Student: What is the target, and where does the binder sit?

Tutor: It is a DUF4411 family protein from Alteromonas. The site combines an acidic loop with partly hydrophobic helices, and a three-helix minibinder lies against it. All structures and outcomes here are computed predictions, plausible but not confirmed by measurement.

Student: The target sequence is: MDANTFIEAKELYYPFDIVPEYWDWLVYQGSLQNLKVPVEIYTEINGANQDKKYHDELAKWARTVDVKSNLVLDEELDYGLVNTVITQGYVASPTEADLLKMGRDPFLIAYALTDPQNITVVTTEASKPTKKGANRHVPDVCKHFGVQCCNTFSLVRSLGFSTNWKKSV

The starting binder is: QESEFPDLMIYRIRRRAKKGKLTEESIEKNIKTVEIMLKNAAKNSKGGKNKRLIKRYKYVIFVFKKYLKKLQQ

Predicted structure:
Amino acid sequence: MDANTFIEAKELYYPFDIVPEYWDWLVYQGSLQNLKVPVEIYTEINGANQDKKYHDELAKWARTVDVKSNLVLDEELDYGLVNTVITQGYVASPTEADLLKMGRDPFLIAYALTDPQNITVVTTEASKPTKKGANRHVPDVCKHFGVQCCNTFSLVRSLGFSTNWKKSV
Amino acid sequence: QESEFPDLMIYRIRRRAKKGKLTEESIEKNIKTVEIMLKNAAKNSKGGKNKRLIKRYKYVIFVFKKYLKKLQQ
């Protein structure tokens, strides 16, 4: 999951005060090994971000033991895969400005490249095939590598979220 | 503004060292990759365009070599 999947969920679809069940459900799915957040993405939502708007409830939730234990993907990462994503998926000879535009997305995609048939990237970004270089969207880069990609709504449907999910398990 | 990549690489190796999860093989492989990234940044640095990024990748390699040396002791 990229950072915006959490930020948009908090701001738009599943606010903590309205749908707290969603945030418990994410932890539950992590405990089943169905859902992970790469540590590079996790540090964007756990309060290392200077944006106070995202730090109150989301950062507090992210710092819980249950999130750390069940959702954080802290596996060894081959930087050769990260460089492959950058140079073959975005720009062959990236400038610092190019890397800044990519953000942490090359790390997210590189984790999926370790097992592209079994790992799906979850992002809020829509496919924009006309975007080029460092401006390419995550779904389009994933397609280039044969990596599966979906959005939060597809994730929720695939794994079966409802507000009564605790009764169903 | 500066890319976060060098900072993330340093954050990650420090985190893995703290958890006792570093291996010589992993560090050696990642040094080689950062050296490639450094060479690519230098190669396309017209007028010092990537000068700061090059400096920061050199620092990443220095940090990685420091951790590698500790494992070999």

I'll spell out binder residues and use three-letter names for the target's. Round one changes leucine 8 to phenylalanine, arginine 12 to valine and arginine 15 to glutamine. What happens?

Tutor: Leucine 8 touches Glu40, Arg104 and Phe107. Arginine 12 pairs with Glu40, rests against Tyr79 and hydrogen-bonds to Tyr111 and the Glu75 backbone, while arginine 15 meets Val39 and Asp74. The variant ranks worse. Phenylalanine keeps leucine's partners, but valine only touches Val39 and Glu40, and glutamine disengages. Losing the arginines' salt bridges probably hurts.

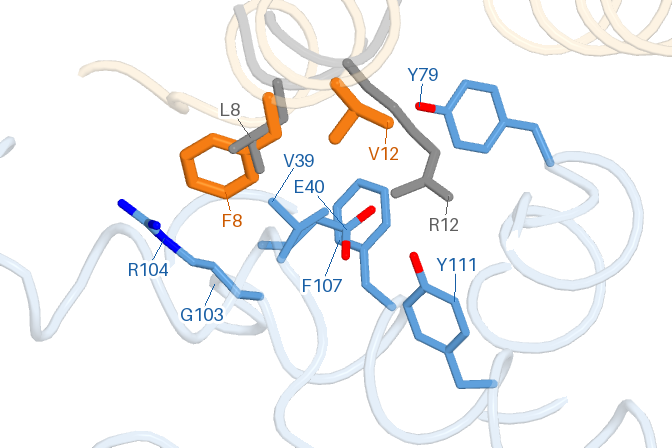
Arginine 12 to valine and leucine 8 to phenylalanine near Glu40 and Phe107, with old side chains gray, new ones orange and target residues blue. Throughout, dashed lines are the polar contacts of just the one model drawn; a bond that most other predictions lack is treated as absent in the text.

Student: Back on the starting design, what about glutamate 2 to methionine, asparagine 30 to valine and methionine 37 to tyrosine?

Tutor: Glutamate 2 grazes Glu96 and Leu100, asparagine 30 hydrogen-bonds to the Tyr79 backbone, and methionine 37 touches Asn83. Predicted affinity is lower. Position 2 stays peripheral and tyrosine adds backbone hydrogen bonds, but valine cannot make asparagine's bond, which may outweigh them.

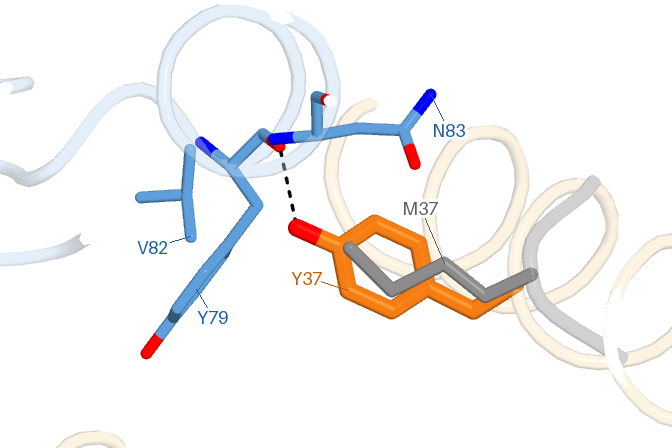
Methionine 37 to tyrosine, beside Tyr79, Val82 and Asn83.

Student: And serine 3 to glycine, tyrosine 11 to phenylalanine and arginine 16 to phenylalanine?

Tutor: Serine 3 holds Glu96 and Leu99, tyrosine 11 covers Val39 and Thr43, and arginine 16 bonds to Glu76 and the Asp74 backbone. This comes out behind in the prediction. Position 11 keeps its contacts, but glycine lets go, and phenylalanine 16 lies against Glu75 and Glu76 without complementing their charge. Either loss could matter.

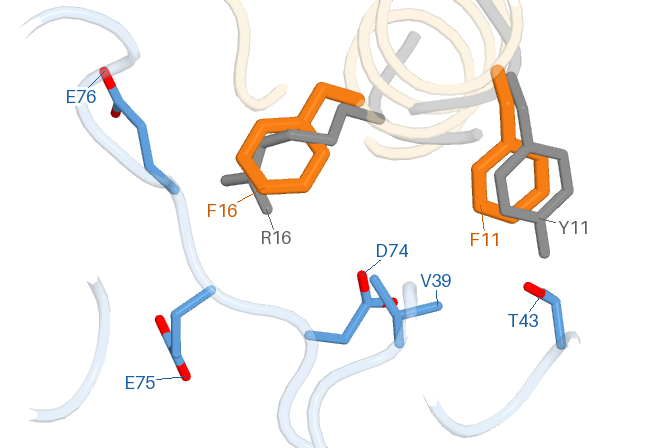
Arginine 16 and tyrosine 11, each changed to phenylalanine, near Val39, Thr43 and Glu76.

Student: Next come leucine 8 to phenylalanine, arginine 16 to lysine and lysine 21 to asparagine.

Tutor: Leucine 8 sits by Phe107, arginine 16 grips the acidic loop, and lysine 21 brushes Asp74. It is a predicted loss. Position 8 keeps its partners and asparagine 21 has none. Lysine 16 retains the Glu76 salt bridge but misses the backbone bond, suggesting that arginine offers more than charge.

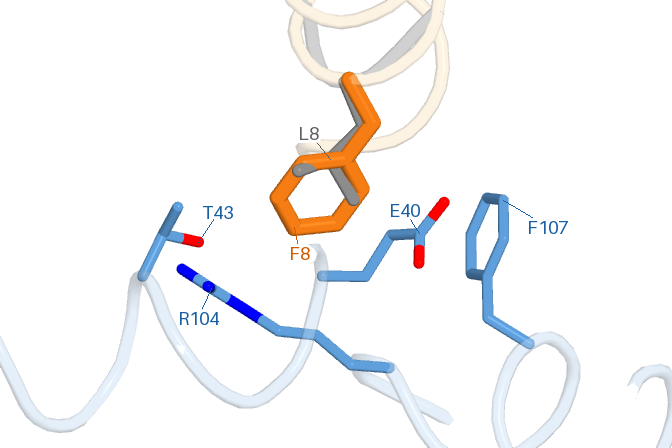
Leucine 8 to phenylalanine, among Glu40, Arg104 and Phe107.

Student: How about methionine 9 to phenylalanine, threonine 33 to alanine and lysine 49 to glutamine?

Tutor: Methionine 9 touches Tyr79, threonine 33 touches Tyr79 and Gly80, and lysine 49 has no lasting partner. This ranks better and becomes the running best. Phenylalanine spans Tyr79 and Phe107, alanine stays against Tyr79, and glutamine skims Thr95. Methionine 37 also reaches Tyr79 and Val82. A fuller aromatic cluster is a plausible cause, though no mutation is isolated.

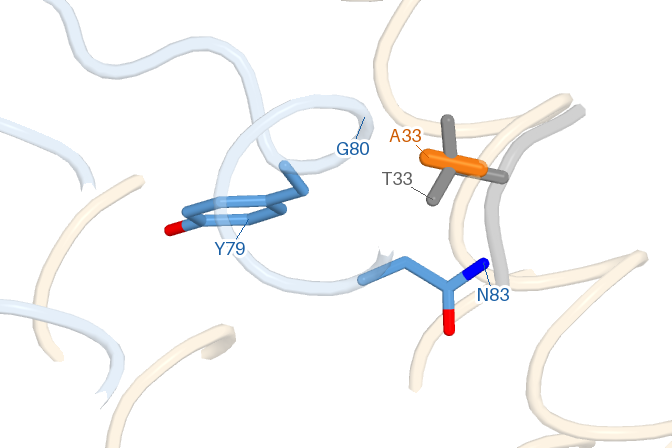
Threonine 33 to alanine, beside Tyr79, Gly80 and Asn83.

Student: On that new base, what of serine 3 to alanine, arginine 16 to histidine, lysine 21 to histidine and phenylalanine 64 to valine?

Tutor: Serine 3 bonds to Glu96 through its backbone, arginine 16 pairs with Glu76, lysine 21 grazes it, and phenylalanine 64 meets Tyr79. Predicted affinity is far lower. Position 21 stays marginal, but the bonds at 3 and 16 vanish and valine falls short of Tyr79. The losses probably add up.

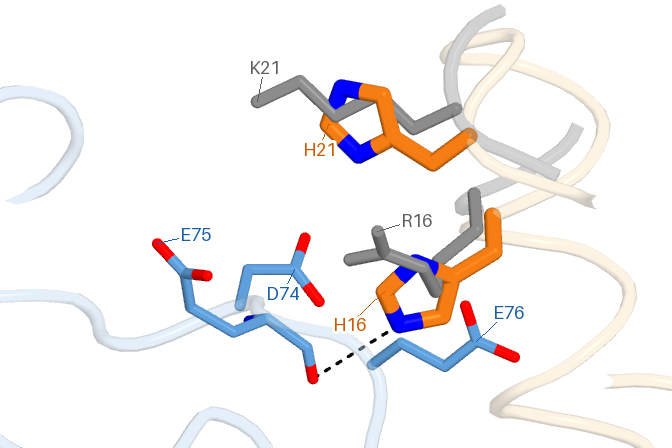
Arginine 16 and lysine 21, each changed to histidine, by Asp74, Glu75 and Glu76.

Student: Round seven takes arginine 12 to methionine, arginine 15 to phenylalanine, asparagine 30 to isoleucine and alanine 33 to serine.

Tutor: The arginines pair with Glu40 and Asp74, asparagine bonds to the Leu77 and Tyr79 backbones, and alanine touches Tyr79. The design ranks far worse. It cannot be placed reliably, so blaming the removal of polar anchors is only an inference.

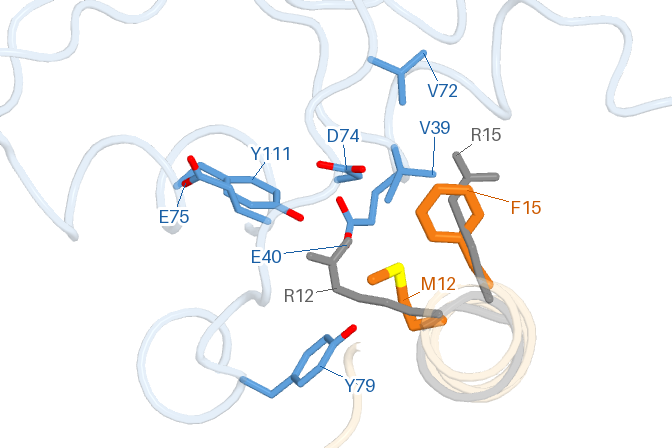
Arginine 12 to methionine and arginine 15 to phenylalanine, with Glu40, Asp74 and Tyr111.

Student: What follows from glutamate 2 to lysine, phenylalanine 5 to tyrosine, arginine 15 to lysine and leucine 53 to phenylalanine?

Tutor: Glutamate 2 is peripheral, and phenylalanine 5 nestles among Ile86, Leu99, Pro106 and Phe107. Arginine 15 pairs with Asp74, and leucine 53 meets Glu96 and Leu99. The ranking is about level, so the running best stays. Tyrosine adds a bond to the Gly103 backbone, while positions 2 and 53 keep their neighbours. Lysine 15 loosens, but arginine 12 picks up Asp74, perhaps compensating.

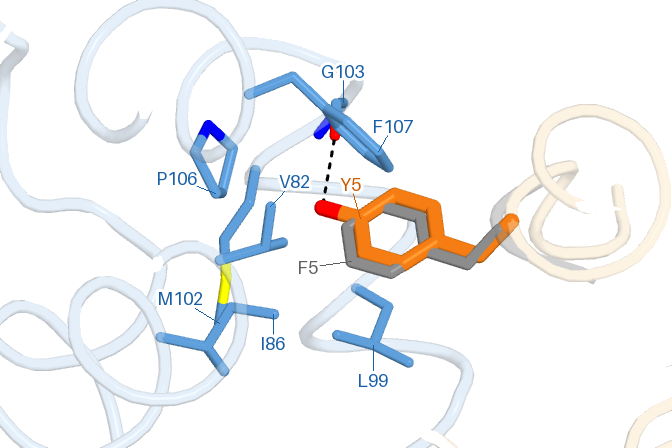
Phenylalanine 5 to tyrosine, among Ile86, Leu99, Gly103 and Phe107.

Student: And glutamate 2 to lysine, tyrosine 11 to glutamate, serine 26 to glycine and arginine 56 to glutamine?

Tutor: Glutamate 2 skims the surface, tyrosine 11 covers Val39 and Thr43, serine 26 bonds to Glu76, and arginine 56 pairs with Glu96. Predicted affinity is essentially unchanged, and nothing carries forward. The contacts at 11, 26 and 56 fade, so they appear dispensable in this combination.

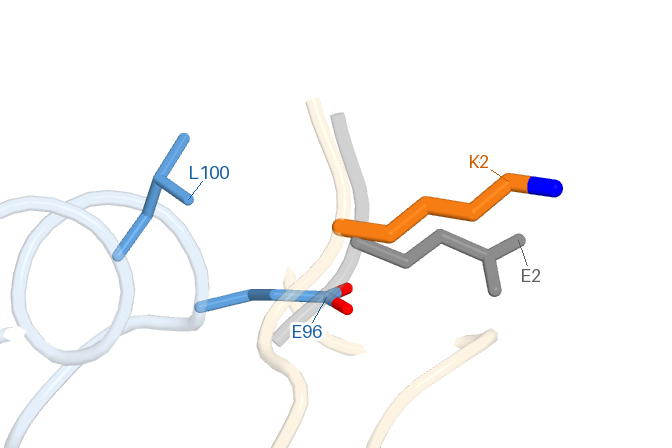
Glutamate 2 to lysine, near Glu96 and Leu100.

Student: Then come glutamate 4 to tyrosine, arginine 16 to lysine, serine 26 to histidine and methionine 37 to leucine.

Tutor: Glutamate 4 pairs with Arg104, arginine 16 and serine 26 hold Glu76, and methionine 37 lies across Tyr79, Val82 and Asn83. The predicted loss is large. No dependable binding arrangement emerges, so contacts cannot identify the cause.

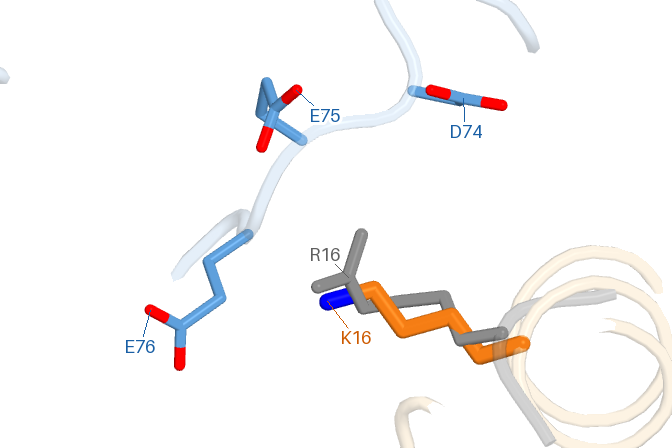
Arginine 16 to lysine, with Asp74, Glu75 and Glu76.

Student: How do leucine 8 to tyrosine, arginine 15 to isoleucine and arginine 16 to methionine fare?

Tutor: Leucine touches Glu40, Arg104 and Phe107, and the arginines pair with Asp74 and Glu76. The variant roughly ties with the running best, which stays. Tyrosine trades Glu40 for Gly103, isoleucine meets Val39 and Asp74, and methionine lies along Glu75 and Glu76. New packing may offset the missing salt bridges.

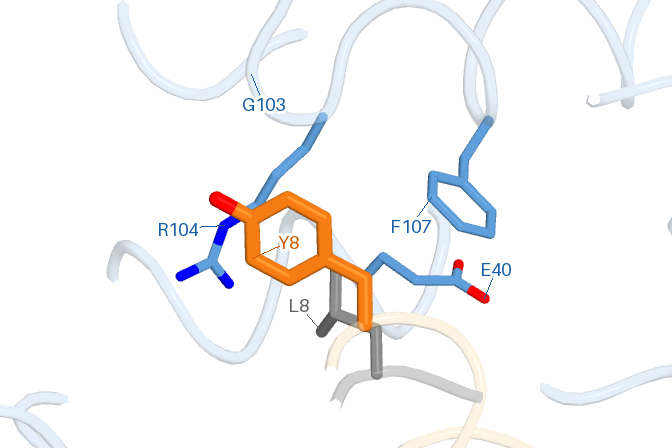
Leucine 8 to tyrosine, among Glu40, Gly103, Arg104 and Phe107.

Student: Round twelve has phenylalanine 5 to leucine, lysine 29 to arginine, arginine 52 to serine and phenylalanine 64 to methionine.

Tutor: Phenylalanine 5 occupies the hydrophobic patch around Leu99, phenylalanine 64 touches Tyr79, and the other two lack stable partners. This comes out ahead in the prediction and becomes the running best. Leucine keeps Leu99 and Phe107, arginine 29 forms a salt bridge with Asp78, serine brushes Glu96, and methionine keeps Tyr79. Phenylalanine 9 gains Val82 and a backbone bond to Tyr79. The new charge pair and closer seating may both contribute.

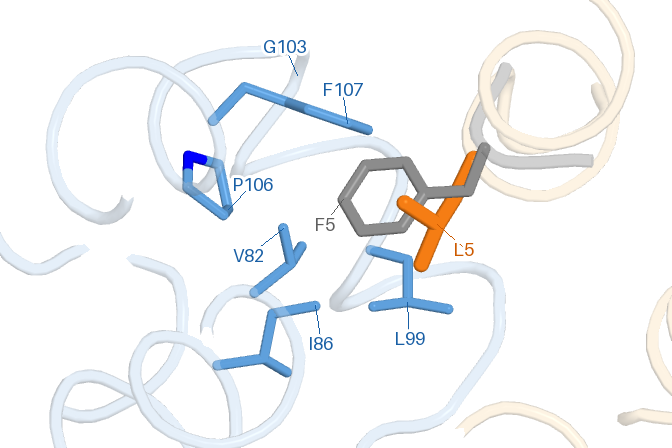
Phenylalanine 5 to leucine, among Ile86, Leu99 and Phe107.

Student: From there, what about leucine 8 to arginine, phenylalanine 9 to tryptophan and arginine 29 to phenylalanine?

Tutor: Leucine 8 adjoins Arg104, phenylalanine 9 fits among Tyr79, Val82 and Phe107, and arginine 29 pairs with Asp78. This ranks far worse, with no trustworthy placement. Repulsion from Arg104, crowding by tryptophan and the lost salt bridge are all possible causes.

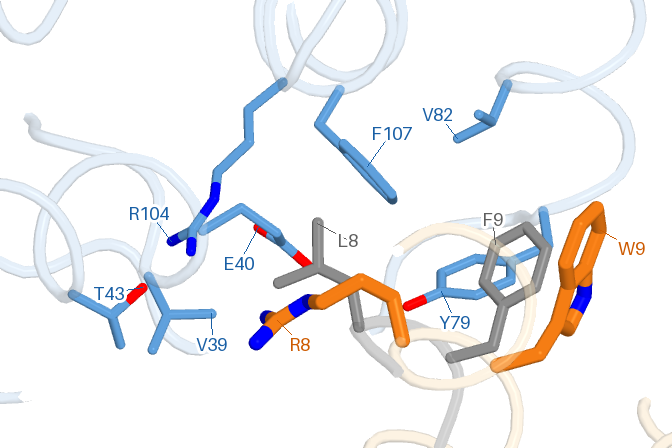
Leucine 8 to arginine and phenylalanine 9 to tryptophan, with Tyr79, Arg104 and Phe107.

Student: And glutamine 1 to phenylalanine, valine 34 to leucine, glutamine 49 to arginine and asparagine 50 to threonine?

Tutor: In order, the originals touch Leu100, graze Tyr79, touch Thr95 and bond to the Glu96 backbone. Predicted affinity is much lower. Leucine settles against Tyr79, but the other three largely disengage, and serine 3 loses its Glu96 bond too. The grip around Glu96 seems to matter.

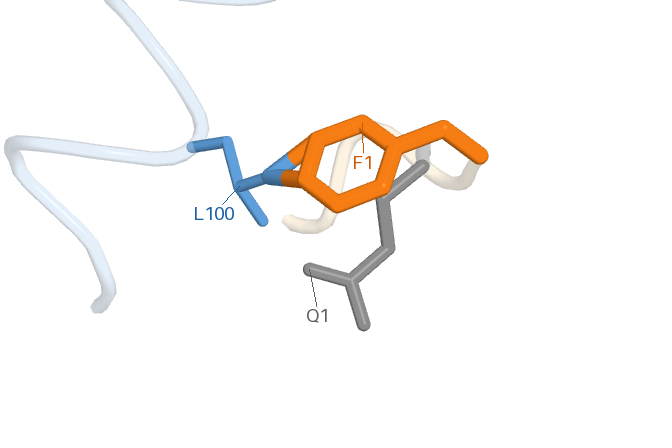
Glutamine 1 to phenylalanine, near Leu100.

Student: Next are glutamate 2 to leucine, arginine 16 to lysine, asparagine 44 to glutamine and arginine 56 to histidine.

Tutor: Glutamate 2 grazes Glu96, arginine 16 holds Asp74 and Glu76, asparagine 44 bonds to Ser93, and arginine 56 pairs with Glu96. The design ranks worse. Leucine rests on Glu96 and lysine keeps the Asp74 backbone bond, but both salt bridges and the Ser93 bond disappear, probably at a combined cost.

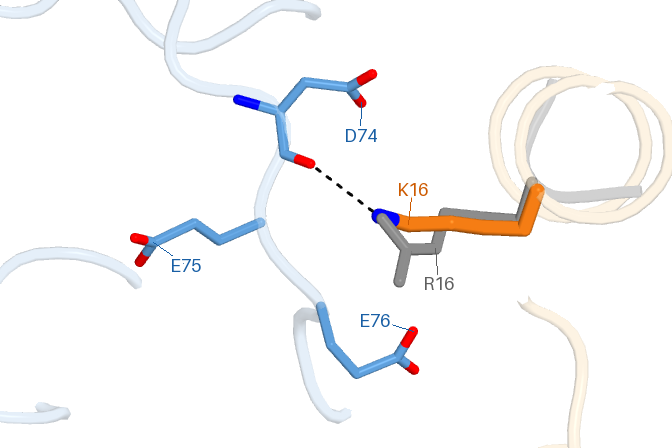
Arginine 16 to lysine, beside Asp74, Glu75 and Glu76.

Student: What about serine 3 to alanine, glutamate 4 to alanine and arginine 12 to serine?

Tutor: Serine 3 holds Glu96, glutamate 4 pairs with Arg104, and arginine 12 links Glu40, Glu75 and Tyr111. It comes out far behind in the prediction. The alanines hardly reach the target. Serine 12 touches Glu40 and bonds to Tyr79, and arginine 16 swings toward Glu40, apparently a poor substitute for the original network.

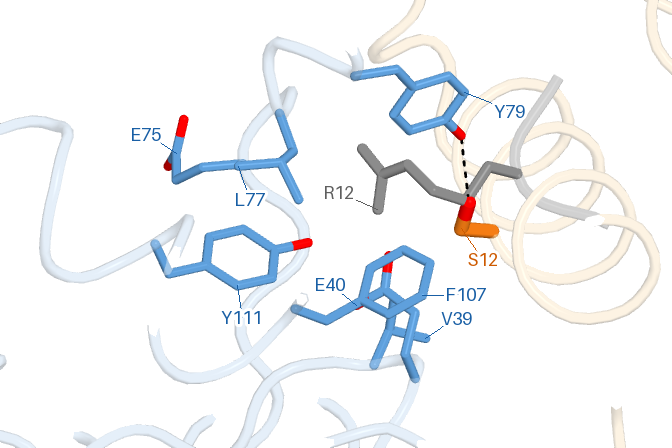
Arginine 12 to serine, among Glu40, Glu75, Tyr79 and Tyr111.

Student: And arginine 29 to tyrosine, methionine 37 to isoleucine and serine 52 to glutamate?

Tutor: Arginine 29 pairs with Asp78, methionine 37 touches Asn83, and serine 52 brushes Glu96. This is a large predicted loss. Tyrosine swaps the salt bridge for a hydrogen bond, and isoleucine keeps Asn83. Glutamate finds no partner and may repel Glu96, which loses contact with asparagine 50 and leucine 53.

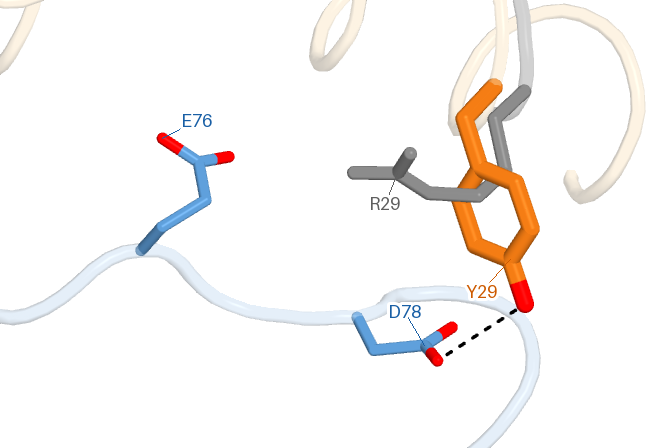
Arginine 29 to tyrosine, near Glu76 and Asp78.

Student: Which design is best overall?

Tutor: The one from round twelve, which also carries round five's mutations and ranks far better than the start. Its sequence is: QESELPDLFIYRIRRRAKKGKLTEESIERNIKAVEIMLKNAAKNSKGGQNKSLIKRYKYVIFVMKKYLKKLQQ

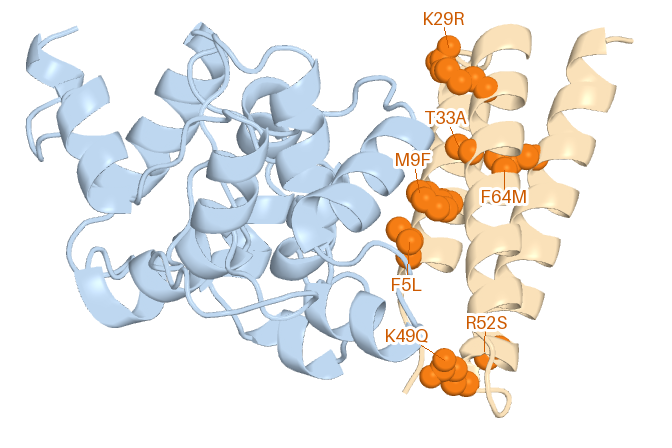
The whole final complex, with the target pale blue, the binder pale orange and side chains that differ from the start as orange spheres.

Student: So what does this target want from a binder?

Tutor: The mutations come in groups, so individual roles remain inferences. The predictions favor a hydrophobic centre against Tyr79, Val82, Leu99 and Phe107, supplied by the binder's phenylalanine 9, leucines 5 and 8, small alanine 33 and flexible methionine 64.

Around it, they favor arginines facing acidic residues, especially arginine 12 at Glu40 and arginine 29 at Asp78. Arginines 15 and 16 suit the acidic loop, although hydrophobic replacements hold level alongside tyrosine 8. They also favor keeping the hydrogen bonds from asparagine 30 to Tyr79, and from serine 3 and asparagine 50 to Glu96. Binder positions 2 and 11 look more forgiving.

The changes to avoid, judging by the designs that fall behind, are replacing arginine 12 or those hydrogen-bonding residues, using lysine at 16, placing an acid at 52, and combining a positive charge at 8 with extra bulk at 9.